# Tuning an antibody interface against a PemK/MazF family toxin

The target is a type II toxin-antitoxin system PemK/MazF family toxin from Actinomycetota: MPHRAEIWWAEVPGDKVRPVLVLTRERFIVRLHSVLVAPVTSRVRGIPTEVELTEQDGLPRACAANLDNLFTLRRERLRERIALLPAVRMDEVCRAYRFAAGC

The starting binder is an antibody Fv: VH: QVQLQESGPGLVKPSETLSLTCTVSGGSVSNKWSSWGWIRQPPGKGLEWIGSILGTTWKTYNPSLKSRVTISVDTSKNQFSLKMNSMTAADTAVYYCAREEFIFDDEGFIIQGIYPDYWGQGTLVTVSS VL: QSALTQPPSVSGAPGQRVAISCTGSSANIGALELVHWYQQLPRTAPKLLIYGSDKRASGVPDRFSGSQSGTSASLVITGLQPEDEADYFCQSLISGRNLVVFGTGTKVTVL

A model of the two together, with the target as the first chain:
């Protein structure tokens, strides 16, 4: 069962396997067939819609959650949990999302 | 550096279950950035991948063996294991455990390759009545 | 079960060039899945030789090289040495499923 703020190995469209950050509100995850996710990328551009992640966050090197490229996945496509981000990191994620959405 | 060592019985009776364990040193079986696999080689023949595990939950198996194979992890002992039910003489082989390394694309952590980079020395399992 | 096809054997004199083909399909090499190569000396475990289609593993001499095109891959050994006499296996994935598939194996004989 995935939870909000977790990073997971996921099977994504195009027969690809990549890490994603789960954004769906915690109380709705068990009720939904799909979850909202942000891809984790190894190329860091340093723009406001990225949240930089490091070894301290459980990643093997510097990378970023990309809030410009949100998408939905069916819950069973999340295959193995990598990490859990603390609340302060999720505050950064929420700010990056607000920037991306023009809020 | 990662080292792997297989352990288990060298002789199994027909119809019984094979149980093998791979002990890992110099790395962690719960590592989320590589996987751990079992590969076998019948005497004088080629290599056959049996299955792999990423972390503790994501298991993948050779479809021809899937119905009788289970791979599991014991994080407290830093080991991963193979169970194979209903052994026959055709299952006589050298069994290897291996670490499987990932190749990622340039921009994301999209997996583009999975390959065994460290192998155990192998253990011969003979199925004999 | 989709094995990658290799010639059963190839041979060459010391100093010569040999090439080992690894033929797949649109489900693996033809879908741009990378190809890896292993050397297996008698009574030993396979040892990684080439990964990512063209990259040599640590300690592997420059006379070993790999390439990939279309549905096939190739391992080339130049300057063949007596110690290169071994079995060689290619390996790839079935695209979209992360299922590991090995080649049928090639015995290299040094004449």
């Amino acid at each position: 069962m995935p939870h909000r703020a977790e990073i997971w190995w996921a099977e994504v469209p195009g027969d690809k396997v990549r890490p994603v950050l789960v954004l769906t509100r915690e109380r709705f995850i068990v009720r939904l067939h799909s979850v909202l996710v942000a891809p984790v990328t190894s190329r860091v551009r340093g723009i406001p819609t990225e949240v930089e992640l490091t070894e301290q966050d459980g990643l093997p090197r510097a990378c970023a959650a990309n809030l410009d490229n949100l998408f939905t996945l069916r819950r069973e496509r999340l295959r193995e949990r990598i990490a859990l981000l603390p609340a302060v990191r999720m505050d950064e994620v929420c700010r990056a999302y607000r920037f991306a959405a023009g809020c | 550096q990662v080292q792997l060592q297989e352990s288990g019985p060298g002789l199994v009776k027909p119809s019984e279950t094979l149980s093998l364990t791979c002990t890992v040193s110099g790395g962690s079986v719960s590592n989320k950035w590589s996987s751990w696999g079992w590969i076998r080689q019948p005497p004088g023949k080629g290599l056959e991948w049996i299955g792999s595990i990423l972390g503790t939950t994501w298991k993948t198996y050779n479809p021809s063996l899937k119905s009788r194979v289970t791979i599991s992890v014991d994080t407290s002992k830093n080991q991963f294991s193979l169970k194979m039910n209903s052994m026959t003489a055709a299952d006589t082989a050298v069994y290897y455990c291996a670490r499987e390394e990932f190749i990622f694309d340039d921009e994301g952590f999209i997996i583009q390759g999975i390959y065994p980079d460290y192998w155990g020395q192998g253990t011969l399992v003979t199925v004999s009545s | 079960q989709s094995a990658l096809t290799q010639p059963p054997s190839v041979s060459g004199a010391p100093g010569q060039r040999v090439a080992i083909s690894c033929t797949g399909s649109s489900a693996n090499i033809g879908a741009l899945e990378l190809v890896h190569w292993y050397q297996q000396l008698p009574r030993t475990a396979p040892k990684l030789l080439i990964y990512g289609s063209d990259k040599r593993a640590s300690g592997v001499p420059d006379r070993f090289s790999g390439s990939q095109s279309g549905t096939s891959a190739s391992l080339v050994i130049t300057g063949l040495q007596p110690e290169d006499e071994a079995d060689y296996f290619c390996q790839s994935l079935i695209s979209g499923r992360n299922l590991v598939v090995f080649g049928t194996g090639t015995k290299v004989t040094v004449l």

The site includes target strand residues W9, V17 to P19, V40 and R79 to I82, together with loops at S42 to R43 and G58 to R61. Binder residues are labelled HC (heavy chain) or LC (light chain), and numbering is sequential along each chain. All structures and binding effects here come from calculation rather than experiment. Each trial is compared with the baseline, the best design so far.

## Trial 1: HC W33→P + F104→L + D106→P

The combination HC W33→P + F104→L + D106→P is predicted to be strongly deleterious. In the baseline, HC W33 in CDR-H1 rests against target W9, P19, L59, P60 and I82. In CDR-H3, HC F104 meets target W9 and HC D106 grazes target S42. The mutant cannot be placed reliably on the target. Losing a large ring and constraining two loops with proline could both contribute, but no single mutation can be blamed.

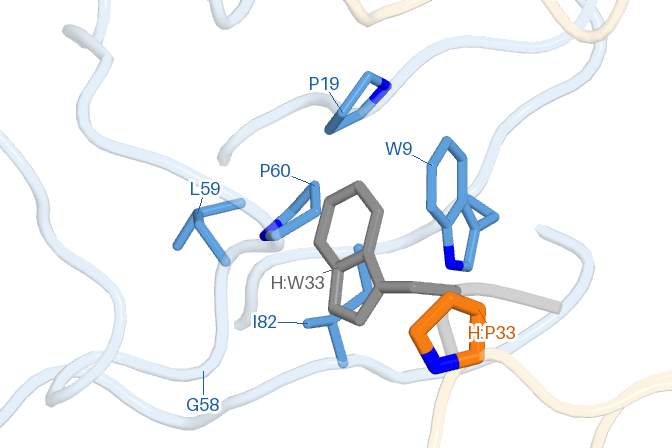
HC W33→P beside target W9, P19, L59, P60 and I82, with the old side chain gray, the new one orange and target residues blue. These views use one predicted model apiece and draw its polar contacts as dashes; the text counts only contacts that most of the models share.

## Trial 2: HC I110→S

HC I110→S, in CDR-H3, is predicted to be deleterious. Isoleucine lies against target K16 and R18, whose long side chains offer nonpolar surface despite their charged tips. Serine trades this packing for a hydrogen bond to target R18, and LC E33 gains a salt bridge with target K16. The polar gains apparently do not repay the lost packing.

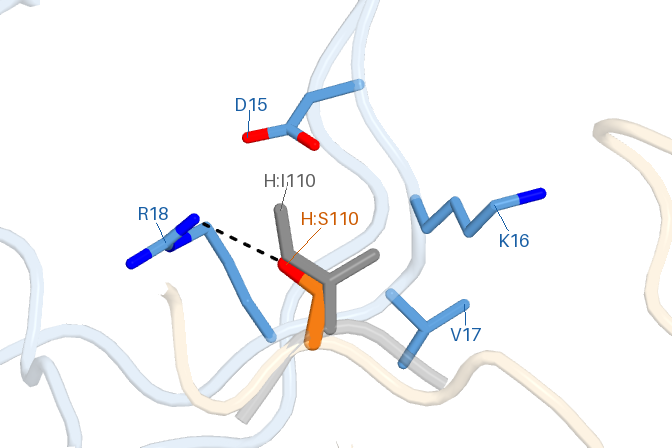
HC I110→S near target K16, V17 and R18.

## Trial 3: HC G55→W

HC G55→W has a strongly deleterious predicted effect. This CDR-H2 glycine only brushes target E80, and with tryptophan no dependable bound arrangement emerges. The loop may lack room for the ring, or may need a backbone shape that glycine adopts easily.

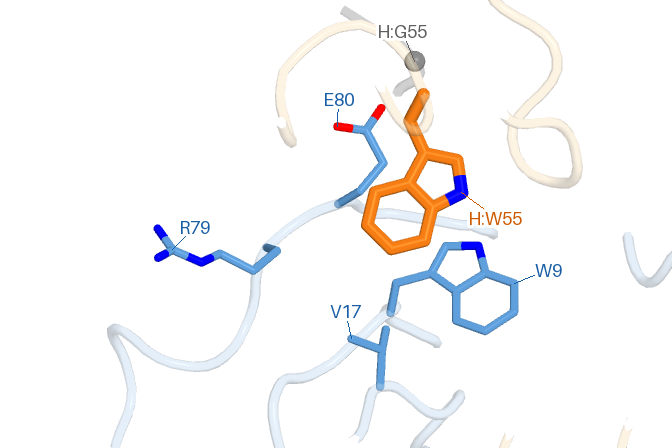
HC G55→W near target W9, R79 and E80.

## Trial 4: HC K32→G

In CDR-H1, HC K32→G is predicted to be deleterious. Lysine forms a salt bridge with target E80, hydrogen-bonds to the backbone of target R81, and leans on target E80 and I82. Glycine retains only the position's backbone hydrogen bond to target W9, so the missing side-chain contacts are the likely cost.

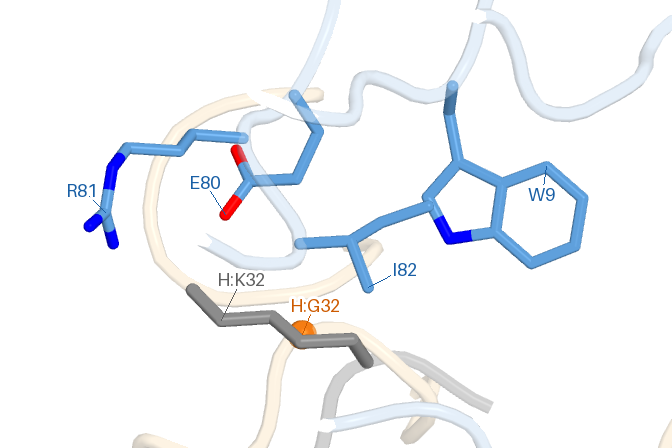
HC K32→G with target W9, E80, R81 and I82.

## Trial 5: HC E107→N

HC E107→N is predicted to be neutral, and the baseline stays. The CDR-H3 glutamate makes a salt bridge with target R43, which uncharged asparagine gives up. The backbone hydrogen bonds to target S42 and R43 survive, as does the packing against R43. The charge pair seems to add little.

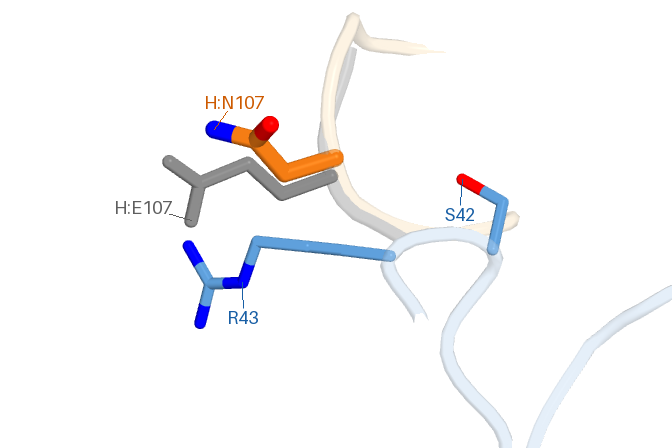
HC E107→N beside target S42 and R43.

## Trial 6: HC E107→Y

For HC E107→Y, the prediction is neutral, and glutamate is retained. Tyrosine also drops the salt bridge while preserving the backbone bonds and the packing on target R43. Three dissimilar side chains fare alike, suggesting that this position works mainly through its backbone.

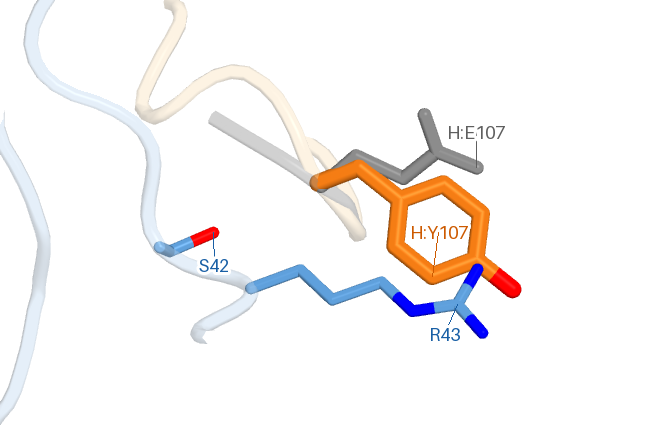
HC E107→Y beside target S42 and R43.

## Trial 7: HC L54→F

HC L54→F, in CDR-H2, is predicted to be strongly deleterious. Leucine fits against both target W9 and E80, whereas phenylalanine keeps only W9. Farther away, HC E107 loses its backbone hydrogen bond with target R43. Both side chains are hydrophobic, so the larger, flatter ring may be disturbing how the antibody sits.

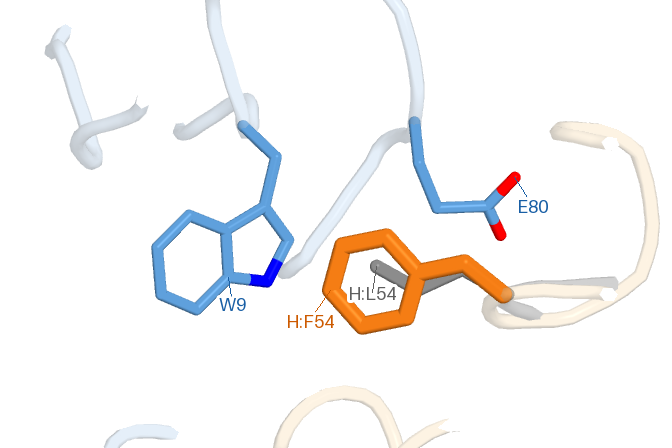
HC L54→F with target W9 and E80.

## Trial 8: HC I111→L

The CDR-H3 mutation HC I111→L is predicted to be neutral and is not kept. Leucine preserves the packing and backbone pairing with target V17 but loses contact with target W9. Elsewhere, HC F109 gains a backbone hydrogen bond to target S42 and leaves target R61, while HC W58 loses its backbone bond to target E80. Holding on to target V17 may be what makes the swap tolerable.

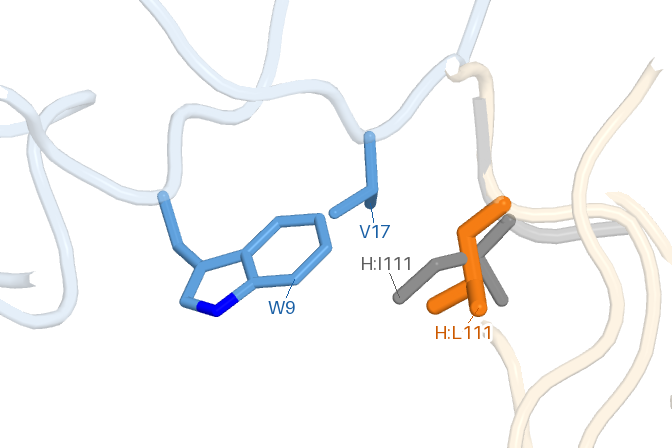
HC I111→L next to target W9 and V17.

## Trial 9: HC I110→L + LC N28→D + LC I29→V

Together, HC I110→L + LC N28→D + LC I29→V are predicted to be deleterious. Leucine lies against target K16 and R18 just as isoleucine does, and neither CDR-L1 position has a lasting target contact before or after. The contacts do not explain the decline, and the mutations' effects cannot be separated.

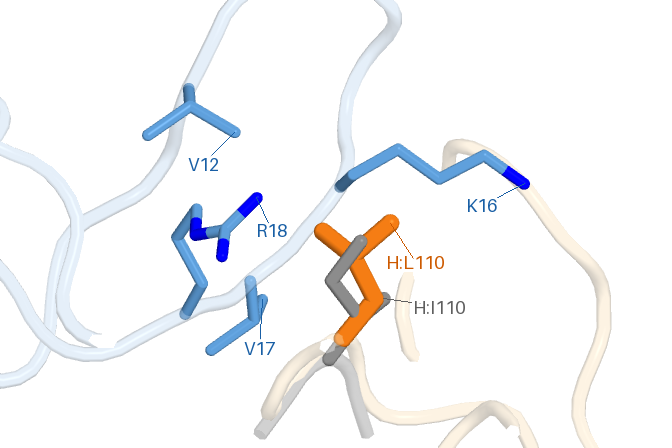
HC I110→L near target V12, K16, V17 and R18.

## Trial 10: HC F104→L + G108→T + D117→A

The CDR-H3 set HC F104→L + G108→T + D117→A is predicted to be beneficial, and all three enter the baseline. At HC 104, phenylalanine's packing on target W9 dwindles to a light touch with leucine. At HC 108, the backbone hydrogen bond moves from target S42 to R18. HC 117 makes no persistent target contact in either form.

Threonine is less flexible than glycine and might settle the loop differently, but none of these mutations is tested alone. HC F104→L, also present in trial 1, is evidently acceptable in this company.

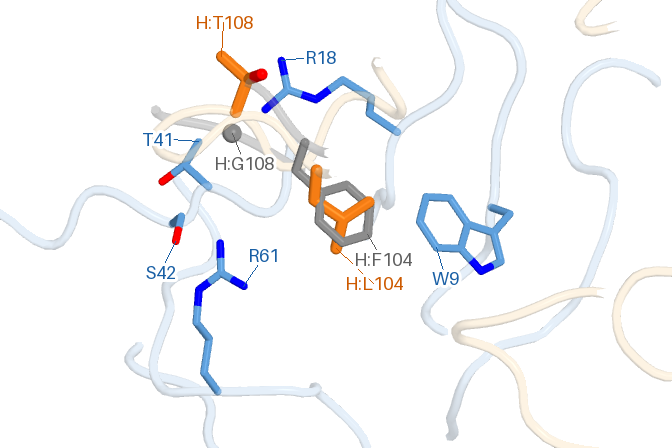
HC G108→T + F104→L with target W9, R18, T41, S42 and R61.

## Trial 11: HC K32→Y

Against the new baseline, HC K32→Y is predicted to be deleterious. Tyrosine keeps the backbone bond to target W9 and the packing on target E80 and I82. It loses the E80 salt bridge and the hydrogen bond to target R81, although HC D106 gains a salt bridge with target R61. Glycine lacks the same two lysine interactions, which points to the charged amine as important.

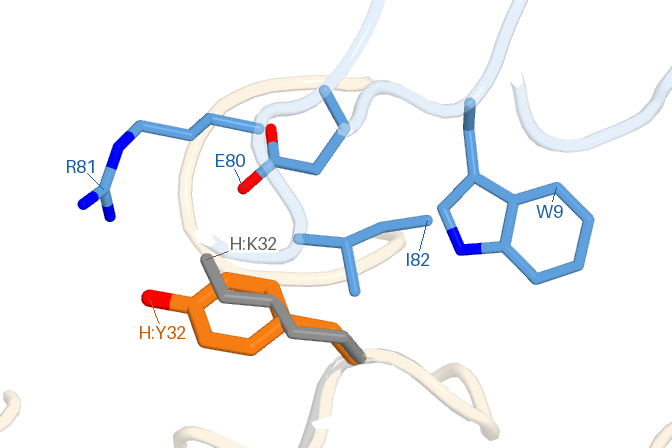
HC K32→Y with target W9, E80, R81 and I82.

## Trial 12: HC L54→D

A strongly deleterious effect is predicted for HC L54→D. Aspartate exchanges leucine's packing on target W9 and E80 for a salt bridge with target R79, and HC D106 pairs with target R61. Meanwhile, HC K32 loses its hydrogen bond to target R81, HC T57 its backbone bond to target E80, and HC W58 its packing on target W9. A negative charge near target E80 plausibly unsettles the whole patch.

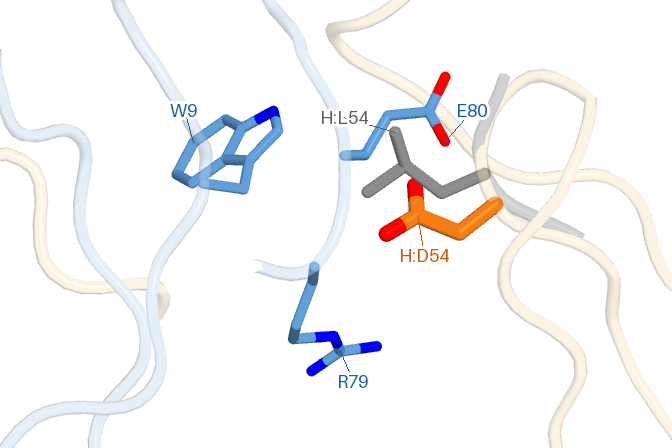
HC L54→D with target W9, R79 and E80.

## Trial 13: HC W33→Y

HC W33→Y is predicted to be deleterious. In the current baseline, tryptophan rests on target W9, L59, P60 and I82 and hydrogen-bonds to the backbone of target G58. Tyrosine does all of this too, and the salt bridge between HC D106 and target R61 appears. These contacts leave the result unexplained, though the smaller ring may fill the space less well.

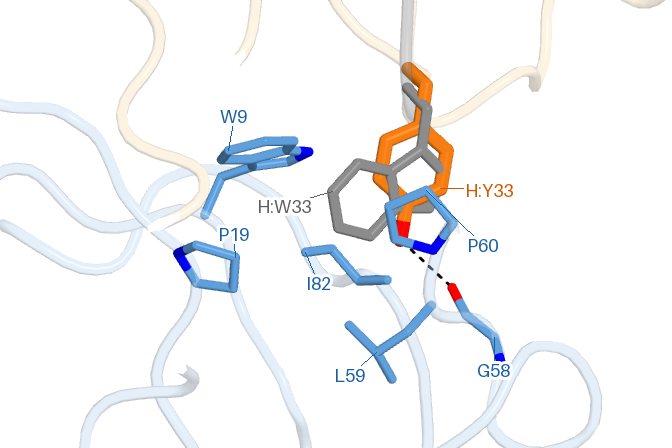
HC W33→Y among target W9, P19, G58, L59, P60 and I82.

## Trial 14: HC L54→R

The prediction for HC L54→R is deleterious. Although opposite in charge to target E80, arginine only skims it and gives up leucine's packing on target W9. HC T57 loses its hydrogen bond to the backbone of target R79, while HC D106 again pairs with target R61. None of the three replacements fits against both target W9 and E80, suggesting that leucine's shape matters here.

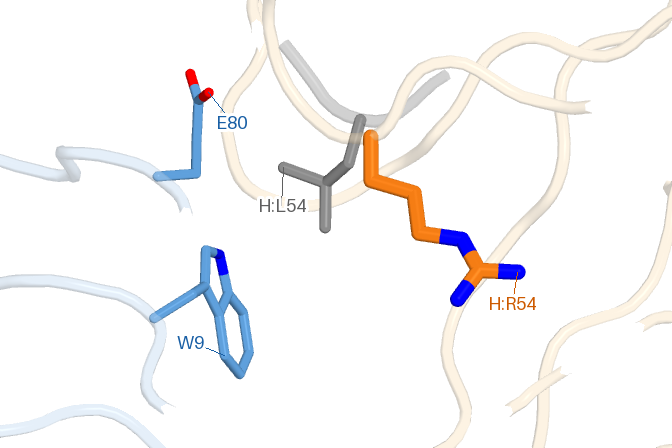
HC L54→R with target W9 and E80.

## Trial 15: HC F109→L

HC F109→L, in CDR-H3, is predicted to be beneficial and joins the baseline. Phenylalanine spreads across target P19, V40, S42, P60, R61 and C63. Leucine keeps the first three, releases the others and adds target T41. The smaller, more flexible side chain may nestle better against target V40 to S42, even with a narrower reach.

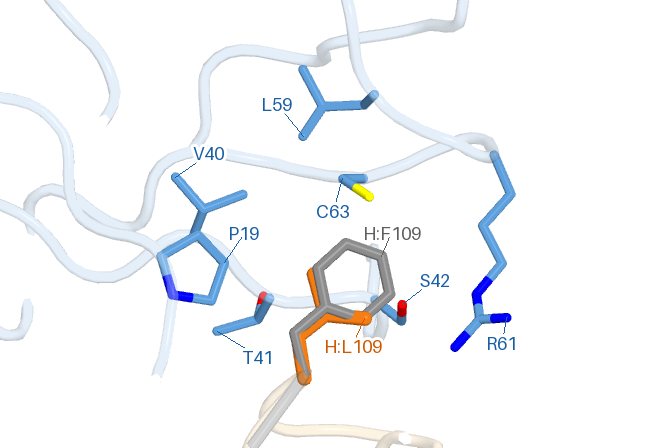
HC F109→L among target P19, V40, T41, S42, L59, R61 and C63.

## The resulting design

The best design carries HC F104→L + G108→T + F109→L + D117→A. It is predicted to improve on the start, and its interface is modelled with confidence.

Final sequence: VH: QVQLQESGPGLVKPSETLSLTCTVSGGSVSNKWSSWGWIRQPPGKGLEWIGSILGTTWKTYNPSLKSRVTISVDTSKNQFSLKMNSMTAADTAVYYCAREEFILDDETLIIQGIYPAYWGQGTLVTVSS VL: QSALTQPPSVSGAPGQRVAISCTGSSANIGALELVHWYQQLPRTAPKLLIYGSDKRASGVPDRFSGSQSGTSASLVITGLQPEDEADYFCQSLISGRNLVVFGTGTKVTVL

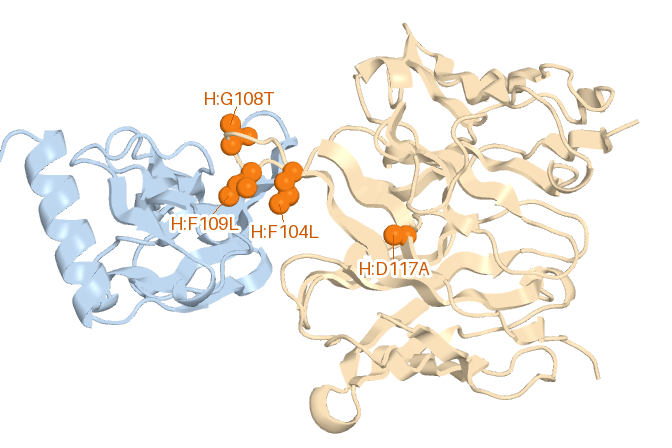
The whole final complex, with the target pale blue, the binder pale orange and side chains that differ from the start as orange spheres.

## What this target wants from a binder

The predictions favor hydrophobic packing around target W9 and hydrogen bonding around target E80. That means lysine at HC 32, tryptophan at HC 33, leucine at HC 54 and glycine at HC 55. HC T56, T57 and W58 also bond to target E80, though they are never varied.

In CDR-H3, the predictions favor leucine over phenylalanine at HC 109, isoleucine at HC 110, and isoleucine or leucine at HC 111, whose backbone pairs with target V17. HC 107 accepts varied side chains, while HC L104, T108 and A117 are supported only as a set.

The predictions argue against bulk at HC 55, a ring or charge at HC 54, and removing the amine at HC 32. They also discourage trading packing for polar contacts: new salt bridges to target K16, R61 and R79 all appear in designs predicted to be worse.